A serine at the start of a helix, flanked by greasy side chains, is the landmark of this site on a carrier domain-containing protein from Alteromonadaceae. The binder is a nanobody. All structures and binding effects here are computed and would need experiments to confirm them.

Target sequence: MSMRETLLSIIEQSFEELNDTREPGNLLSFHPEVALYGANSSLDSVDLVNLLLAIEERIEDELDISFTIANEKALSQKNSPFKTVKSLCDYLQIELAK

Starting nanobody: QVQLVESGGGLVQSGDSLRLSCTASGQILPYFRVGWYRQAPGKRRELVADISREGSANYADSVKGRFTISRDNTKDTVYLQMNSLKPEDTAVYYCNAKFIIYPDEYWGKGTQVTVSS

Backbone model:
């Protein structure tokens, strides 16, 4: 499995984890263009934090890497890695390939 | 939605101390810059103190040396230790949390602090 396929699987499973506590009419959709914040997003601030924590936990469990996604580098990007699932996955792929 | 709950307010005498707490649930406060604001009757709400994610604190001039803000991320709680209280400190004290990733902001309902002479 490629790193990108692994990261997409981790993000998808993290979405599924969030959905385990949500009502059937309020489930989060998963695909590359899903917005992670803003007017087009179903996630509020709490949802985004919980998503990032779930992803970090799975990265450590599956890849044996301790990584904090919302670090100074991520927060200083001109093009936020937090716009969509795709932008997050792209960012993680670059950062974790080092 | 972030829910912030303030506690620790009350009626005290000049020179006394109080400790306010602001608690969230879900271990989310590490992703927020947290601050205390206050509003006295007839006055606009003003910043008292805030603390960054990293623990860097900023204080209003009127409280420097008397108040200390601190955070305990393991308890999802921010504290305001208020020493040497004066009647001028009488106000409703509000907790505020600003998300670090995008501009989103939450307020508690407030806790009353009354300092009698």
């Amino acid at each position: 499995m490629s790193m990108r396929e692994t990261l997409l699987s981790i993000i998808e499973q993290s979405f599924e984890e969030l959905n385990d506590t949500r009502e059937p009419g309020n489930l989060l959709s998963f695909h590359p263009e899903v917005a992670l914040y803003g007017a087009n997003s179903s996630l509020d601030s709490v949802d985004l934090v919980n998503l990032l924590l779930a992803i970090e936990e799975r990265i450590e469990d599956e890849l044996d890497i301790s990584f904090t996604i919302a670090n100074e580098k991520a927060l200083s990007q001109k093009n936020s890695p937090f716009k969509t699932v795709k932008s997050l996955c792209d960012y993680l792929q670059i950062e974790l390939a080092k | 939605q972030v829910q912030l709950v303030e506690s620790g307010g009350g009626l005290v005498q000049s020179g006394d101390s109080l400790r306010l707490s602001c608690t969230a649930s879900g271990q989310i406060l590490p992703y927020f810059r947290v601050g205390w604001y206050r509003q006295a009757p007839g006055k606009r709400r003003e910043l008292v103190a805030d603390i960054s994610r990293e623990g860097s604190a900023n204080y209003a001039d009127s409280v420097k040396g008397r108040f200390t803000i601190s955070r305990d991320n393991t308890k999802d709680t921010v504290y305001l230790q208020m020493n040497s209280l004066k009647p001028e400190d009488t106000a409703v004290y509000y907790c505020n949390a600003k998300f670090i990733i995008y501009p989103d902001e939450y307020w508690g309902k407030g806790t009353q602090v009354t300092v009698s002479s």

Numbering runs sequentially along each chain rather than by an antibody scheme, and the serine is target S45. Every replacement is in the nanobody, and each variant is compared with the working design, initially the starting sequence.

## Variant 1

Q: What does Y31M+I101Y, in CDR1 and CDR3, do?

A: It is predicted to weaken binding greatly. Binder Y31 had rested on target V49, L53 and A70, and binder I101 on target L48 and F82. The variant has no reliable placement, and the two effects cannot be separated.

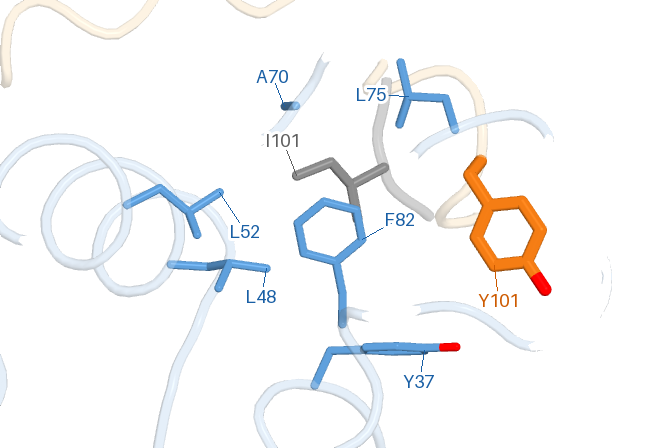
I101Y overlaid on the earlier pose near target L48 and F82, with the old side chain gray, the new one orange and target residues blue. The close-ups each come from a single predicted structure, whose polar contacts are dashed; the text goes by what most predictions agree on, which may be fewer bonds.

## Variant 2

Q: How does Y31P+R53Y, in CDR1 and CDR2, fare?

A: It is predicted to bind far more weakly, with no dependable pose. Proline removes the ring covering target V49 and L53, while tyrosine displaces an arginine that hydrogen-bonds to the backbone of target A70. Either could matter.

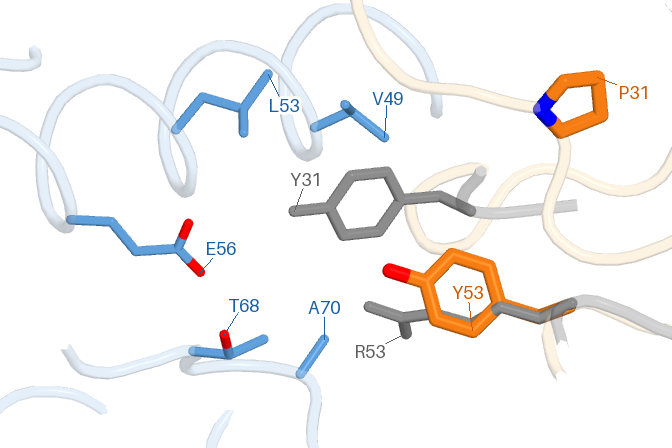
Y31P+R53Y overlaid on the earlier pose near target V49, L53 and A70.

## Variant 3

Q: What about F99Y+Y102W in CDR3?

A: Much weaker binding is predicted. Binder F99 had lain against target S45, L48 and V49, while binder Y102 met target Y37 and hydrogen-bonded to the S45 backbone. The pose becomes uncertain, perhaps because an added hydroxyl or a larger ring fits poorly.

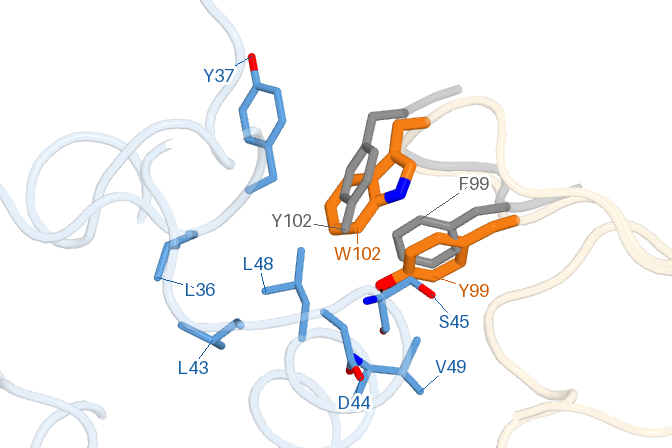
F99Y+Y102W near target Y37, S45, L48 and V49.

## Variant 4

Q: What happens with I101F in CDR3?

A: This is predicted to weaken binding sharply, and no trustworthy pose emerges. Phenylalanine is still hydrophobic, so the space beside target L48 and F82 probably suits isoleucine's shape better than a ring.

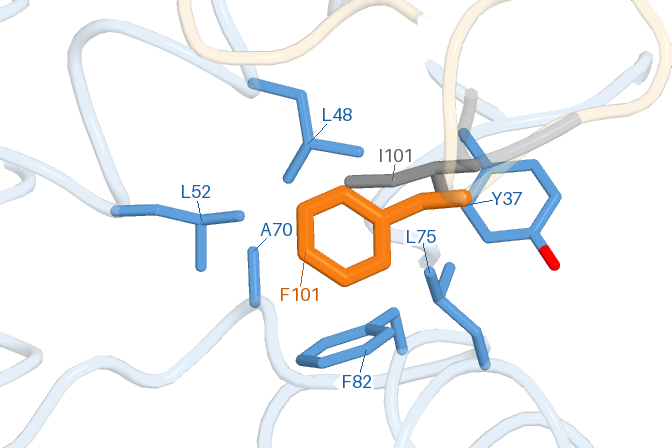
I101F near target L48 and F82.

## Variant 5

Q: What does R53M do in CDR2?

A: The variant is predicted to bind more weakly, and its placement is uncertain. Methionine is long and flexible but cannot donate arginine's hydrogen bond to the backbone of target A70, a plausible cause.

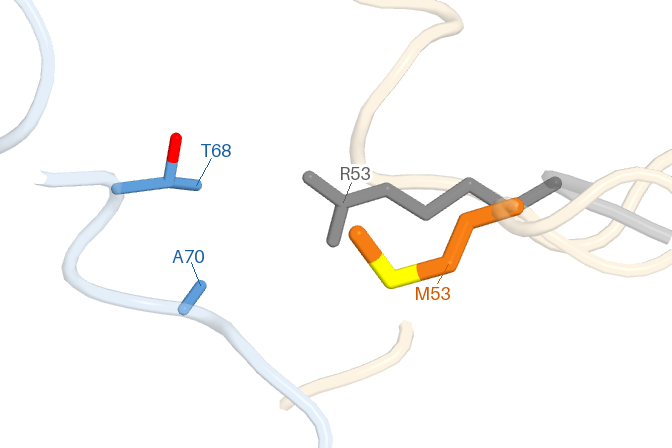
R53M near target T68 and A70.

## Variant 6

Q: How does I28R+D104E, in CDR1 and CDR3, fare?

A: It is predicted to strengthen binding greatly and becomes the working design. Binder position 28 shifts from target V49 to L53, where arginine's hydrocarbon stem can lie. Binder E104 keeps the aspartate's hydrogen bond to target S45.

Nearby, binder Q27 gains a hydrogen bond to target S45 and contact with V46, and binder P30 meets target L53. Binder R53 loses its bond to target A70, while binder E54 no longer sits close to the like-charged target E72. CDR1 seems to settle better, though neither replacement can be credited alone.

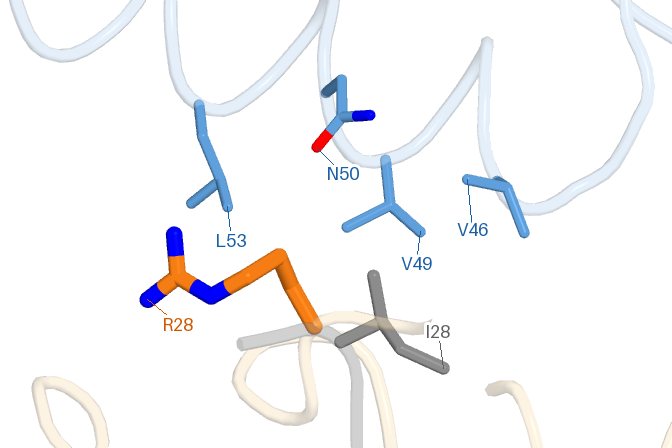
I28R near target V49 and L53.

## Variant 7

Q: What follows from G26T+Y31K in CDR1?

A: Binding is predicted to weaken severely, with no credible pose. Binder G26 only grazed target V46, but binder Y31 now covers target V49, L52, L53, E56 and A70 and hydrogen-bonds to E56. Lysine may be a poor substitute for that broad ring, although threonine could contribute.

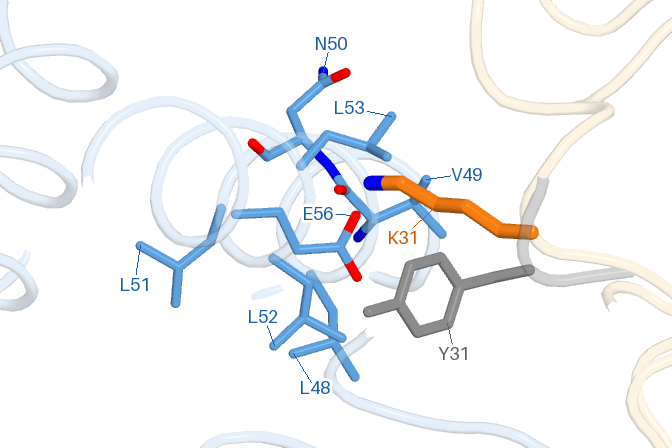
Y31K overlaid on the earlier pose near target V49, L53 and E56.

## Variant 8

Q: What is the effect of I101L in CDR3?

A: It is predicted to bind much more weakly. Leucine keeps target L48 and F82 but loses Y37 and L75, and binder E54 again approaches target E72. The two side chains are isomers, so the position of the branch appears to matter.

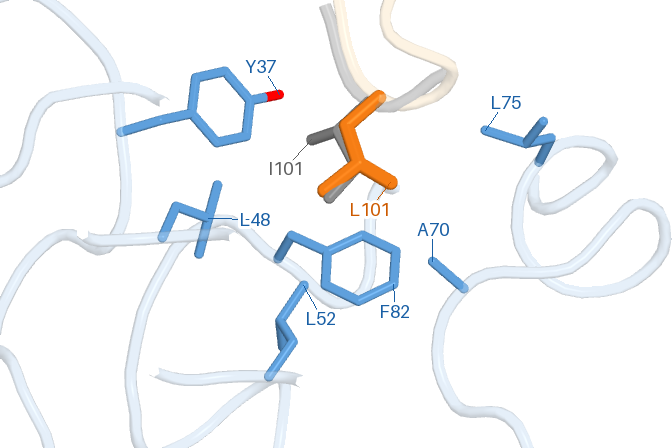
I101L near target Y37, L48, L75 and F82.

## Variant 9

Q: What about R28Y+R53Q, in CDR1 and CDR2?

A: The pair is predicted to weaken binding substantially. Binder Y28 trades target L53 for V46, V49 and a hydrogen bond to N50, while binder Q27 and P30 lose their contacts. Binder R53 had been forming a salt bridge with target E56 and touching T68, whereas glutamine merely brushes target L75. The new contacts apparently cannot repay these losses.

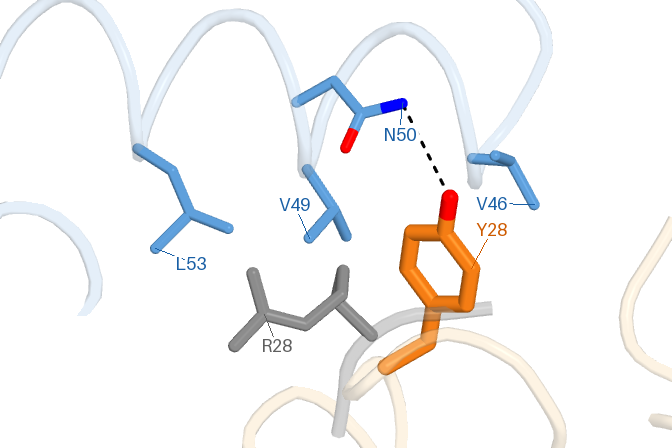
R28Y near target V46, V49, N50 and L53.

## Variant 10

Q: What does S52E do in CDR2?

A: It is predicted to bind more tightly and is carried forward as the working design. The serine scarcely reached target E72, and the glutamate sits close to it. Like charges should repel, so the contacts do not explain this gain.

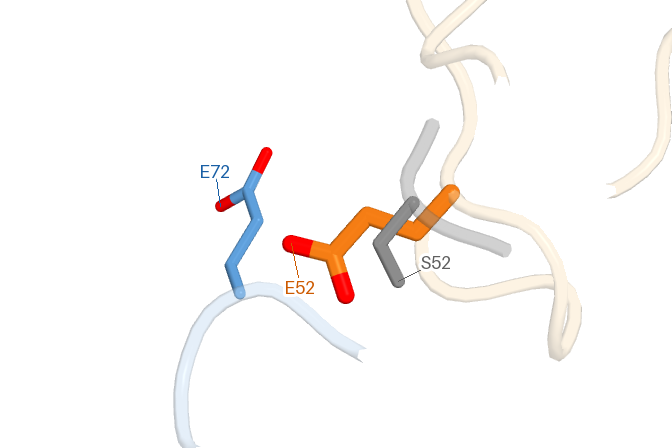
S52E near target E72.

## Variant 11

Q: How does Y31L in CDR1 fare?

A: Weaker binding is predicted. Leucine retains target V49, L52, L53 and A70 but loses the contact and hydrogen bond with E56. Binder E52 gains contact with target E72, and binder R53 bonds to the backbone of target A70, yet these seem not to make up for tyrosine's reach and hydroxyl.

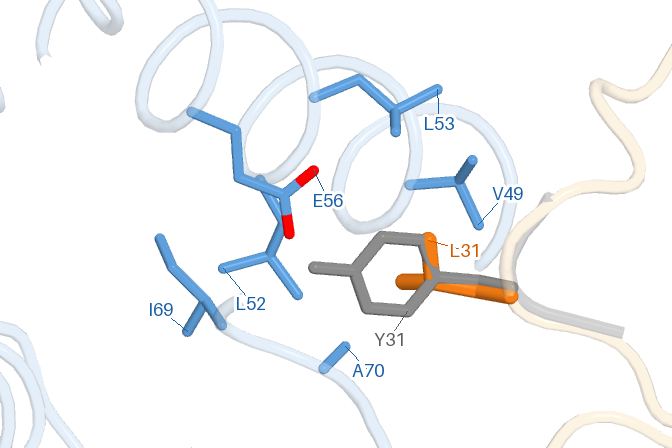
Y31L near target V49, L53, E56 and A70.

## Variant 12

Q: What happens with G26H in CDR1?

A: It is predicted to weaken binding. Histidine, like glycine, hardly meets target V46, and binder I101 loses target Y37. Glycine's flexibility may help the loop, but the contacts give no clear cause.

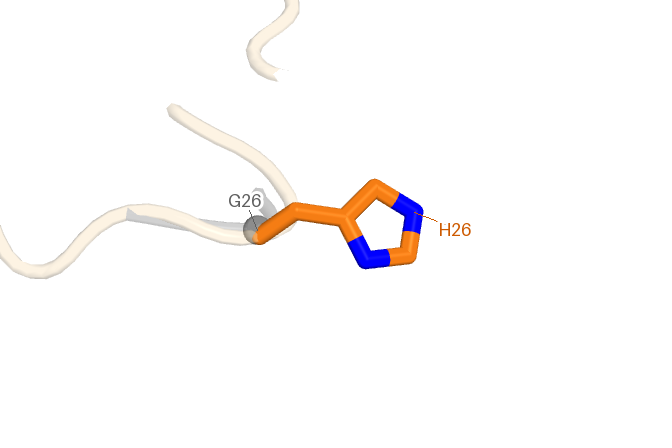
G26H, with no target residue close enough to draw.

## Variant 13

Q: What follows from Q27S+I101W, in CDR1 and CDR3?

A: The variant is predicted to bind far more weakly and finds no reliable pose. Serine may be too short for glutamine's contacts with target S45 and V46. Tryptophan may be too bulky for isoleucine's place among target Y37, L48 and F82.

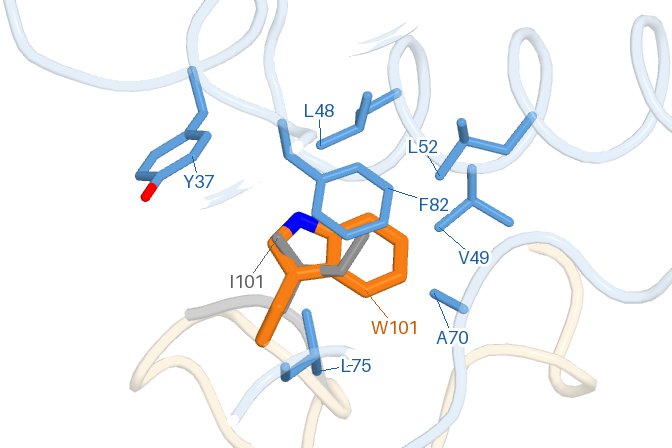
I101W overlaid on the earlier pose near target Y37, L48 and F82.

## Variant 14

Q: What is the effect of R53G in CDR2?

A: This is predicted to weaken binding greatly. Glycine makes no lasting contact, giving up the salt bridge to target E56 and the contact with T68. Binder Y31 also stops packing against target E56, and binder I101 against target Y37, suggesting that arginine steadies the wider interface.

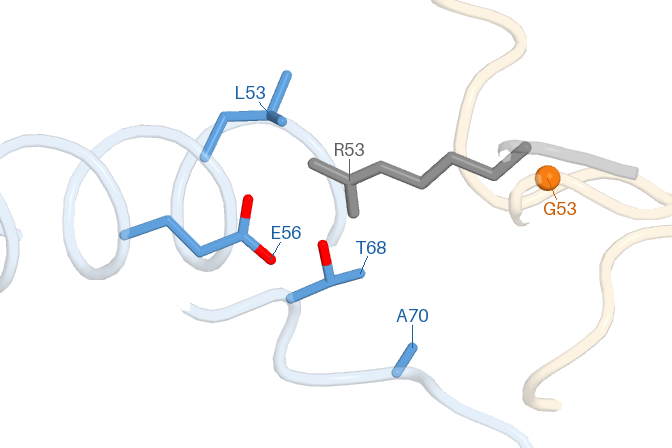
R53G near target E56 and T68.

## Variant 15

Q: How does Y31W in CDR1 fare?

A: Much weaker binding is predicted, and the pose is uncertain. Tryptophan is aromatic but wider and lacks the hydroxyl, so it probably cannot both fit against target V49, L52 and L53 and bond to E56.

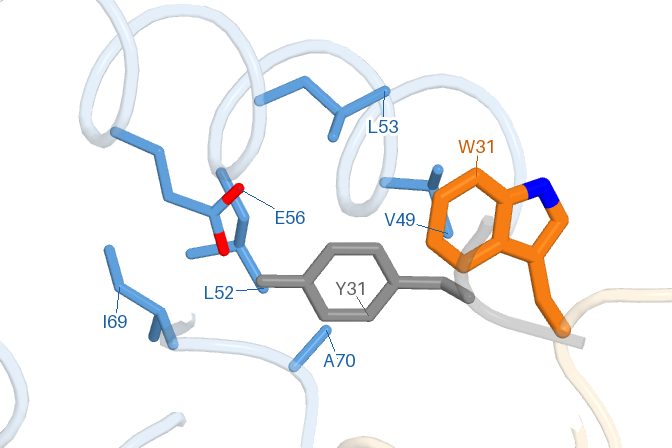
Y31W near target V49, L52, L53 and E56.

## Variant 16

Q: What about Y31R+R33N in CDR1?

A: It is predicted to weaken binding heavily, leaving no dependable pose. Arginine brings charge to the largely greasy patch that binder Y31 covered, and asparagine cannot keep binder R33's salt bridge with target E72. Their shares of the loss are unknown.

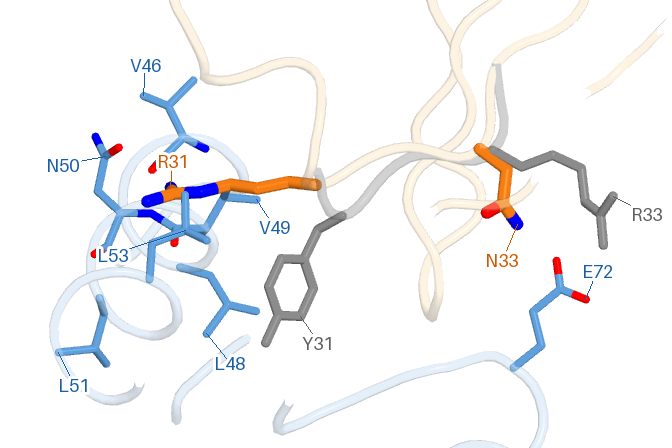
Y31R+R33N overlaid on the earlier pose near target V49, L53 and E72.

## Variant 17

Q: What does Q27L do in CDR1?

A: It is predicted to bind more weakly. Leucine still touches target V46 but cannot hydrogen-bond to S45. Binder Y31 gains a bond to the backbone of target A70, binder F32 meets target V49, and binder E52 leaves target E72. A net loss despite these changes suggests that glutamine's amide matters.

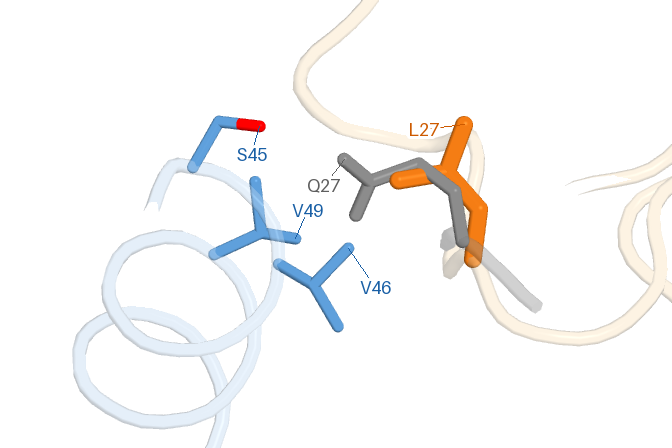
Q27L near target S45 and V46.

## What the predictions favor

The best design carries I28R+S52E+D104E and is predicted, with a confidently modelled interface, to bind far more tightly than the start.

Final nanobody: QVQLVESGGGLVQSGDSLRLSCTASGQRLPYFRVGWYRQAPGKRRELVADIEREGSANYADSVKGRFTISRDNTKDTVYLQMNSLKPEDTAVYYCNAKFIIYPEEYWGKGTQVTVSS

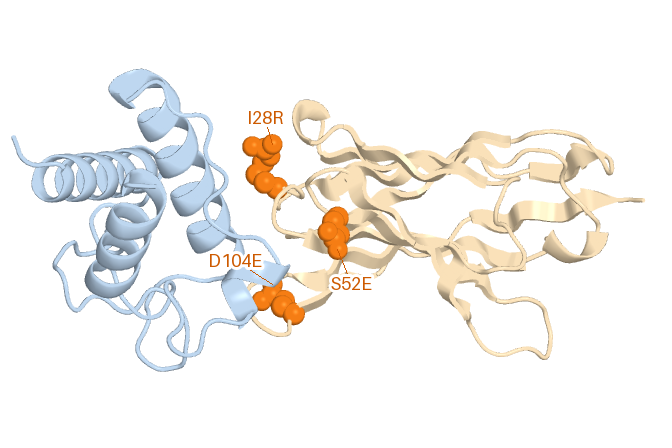
The final complex, with the target pale blue, the binder pale orange and side chains that differ from the start as orange spheres.

The predictions favor a close hydrophobic fit edged by polar anchors. Binder F99 and I100 cover target L48, V49 and L75, and binder R28 and P30 meet target L53. Position 101 wants isoleucine's branched shape beside target L48 and F82. Position 31 wants tyrosine, with its ring on the helix and its hydroxyl at target E56.

Target S45 calls for hydrogen-bonding partners, supplied by binder Q27, Y102, E104 and Y106. Target E56 and E72 pair with the positive charges of binder R53 and R33, although R33 is never replaced alone. Binder E52 is favored for reasons that remain unclear.

The predictions argue against rings or leucine at binder position 101, losing the tyrosine at 31, uncharged residues at 53, leucine at 27 and histidine at 26. Even a chemically similar replacement can be costly at this site.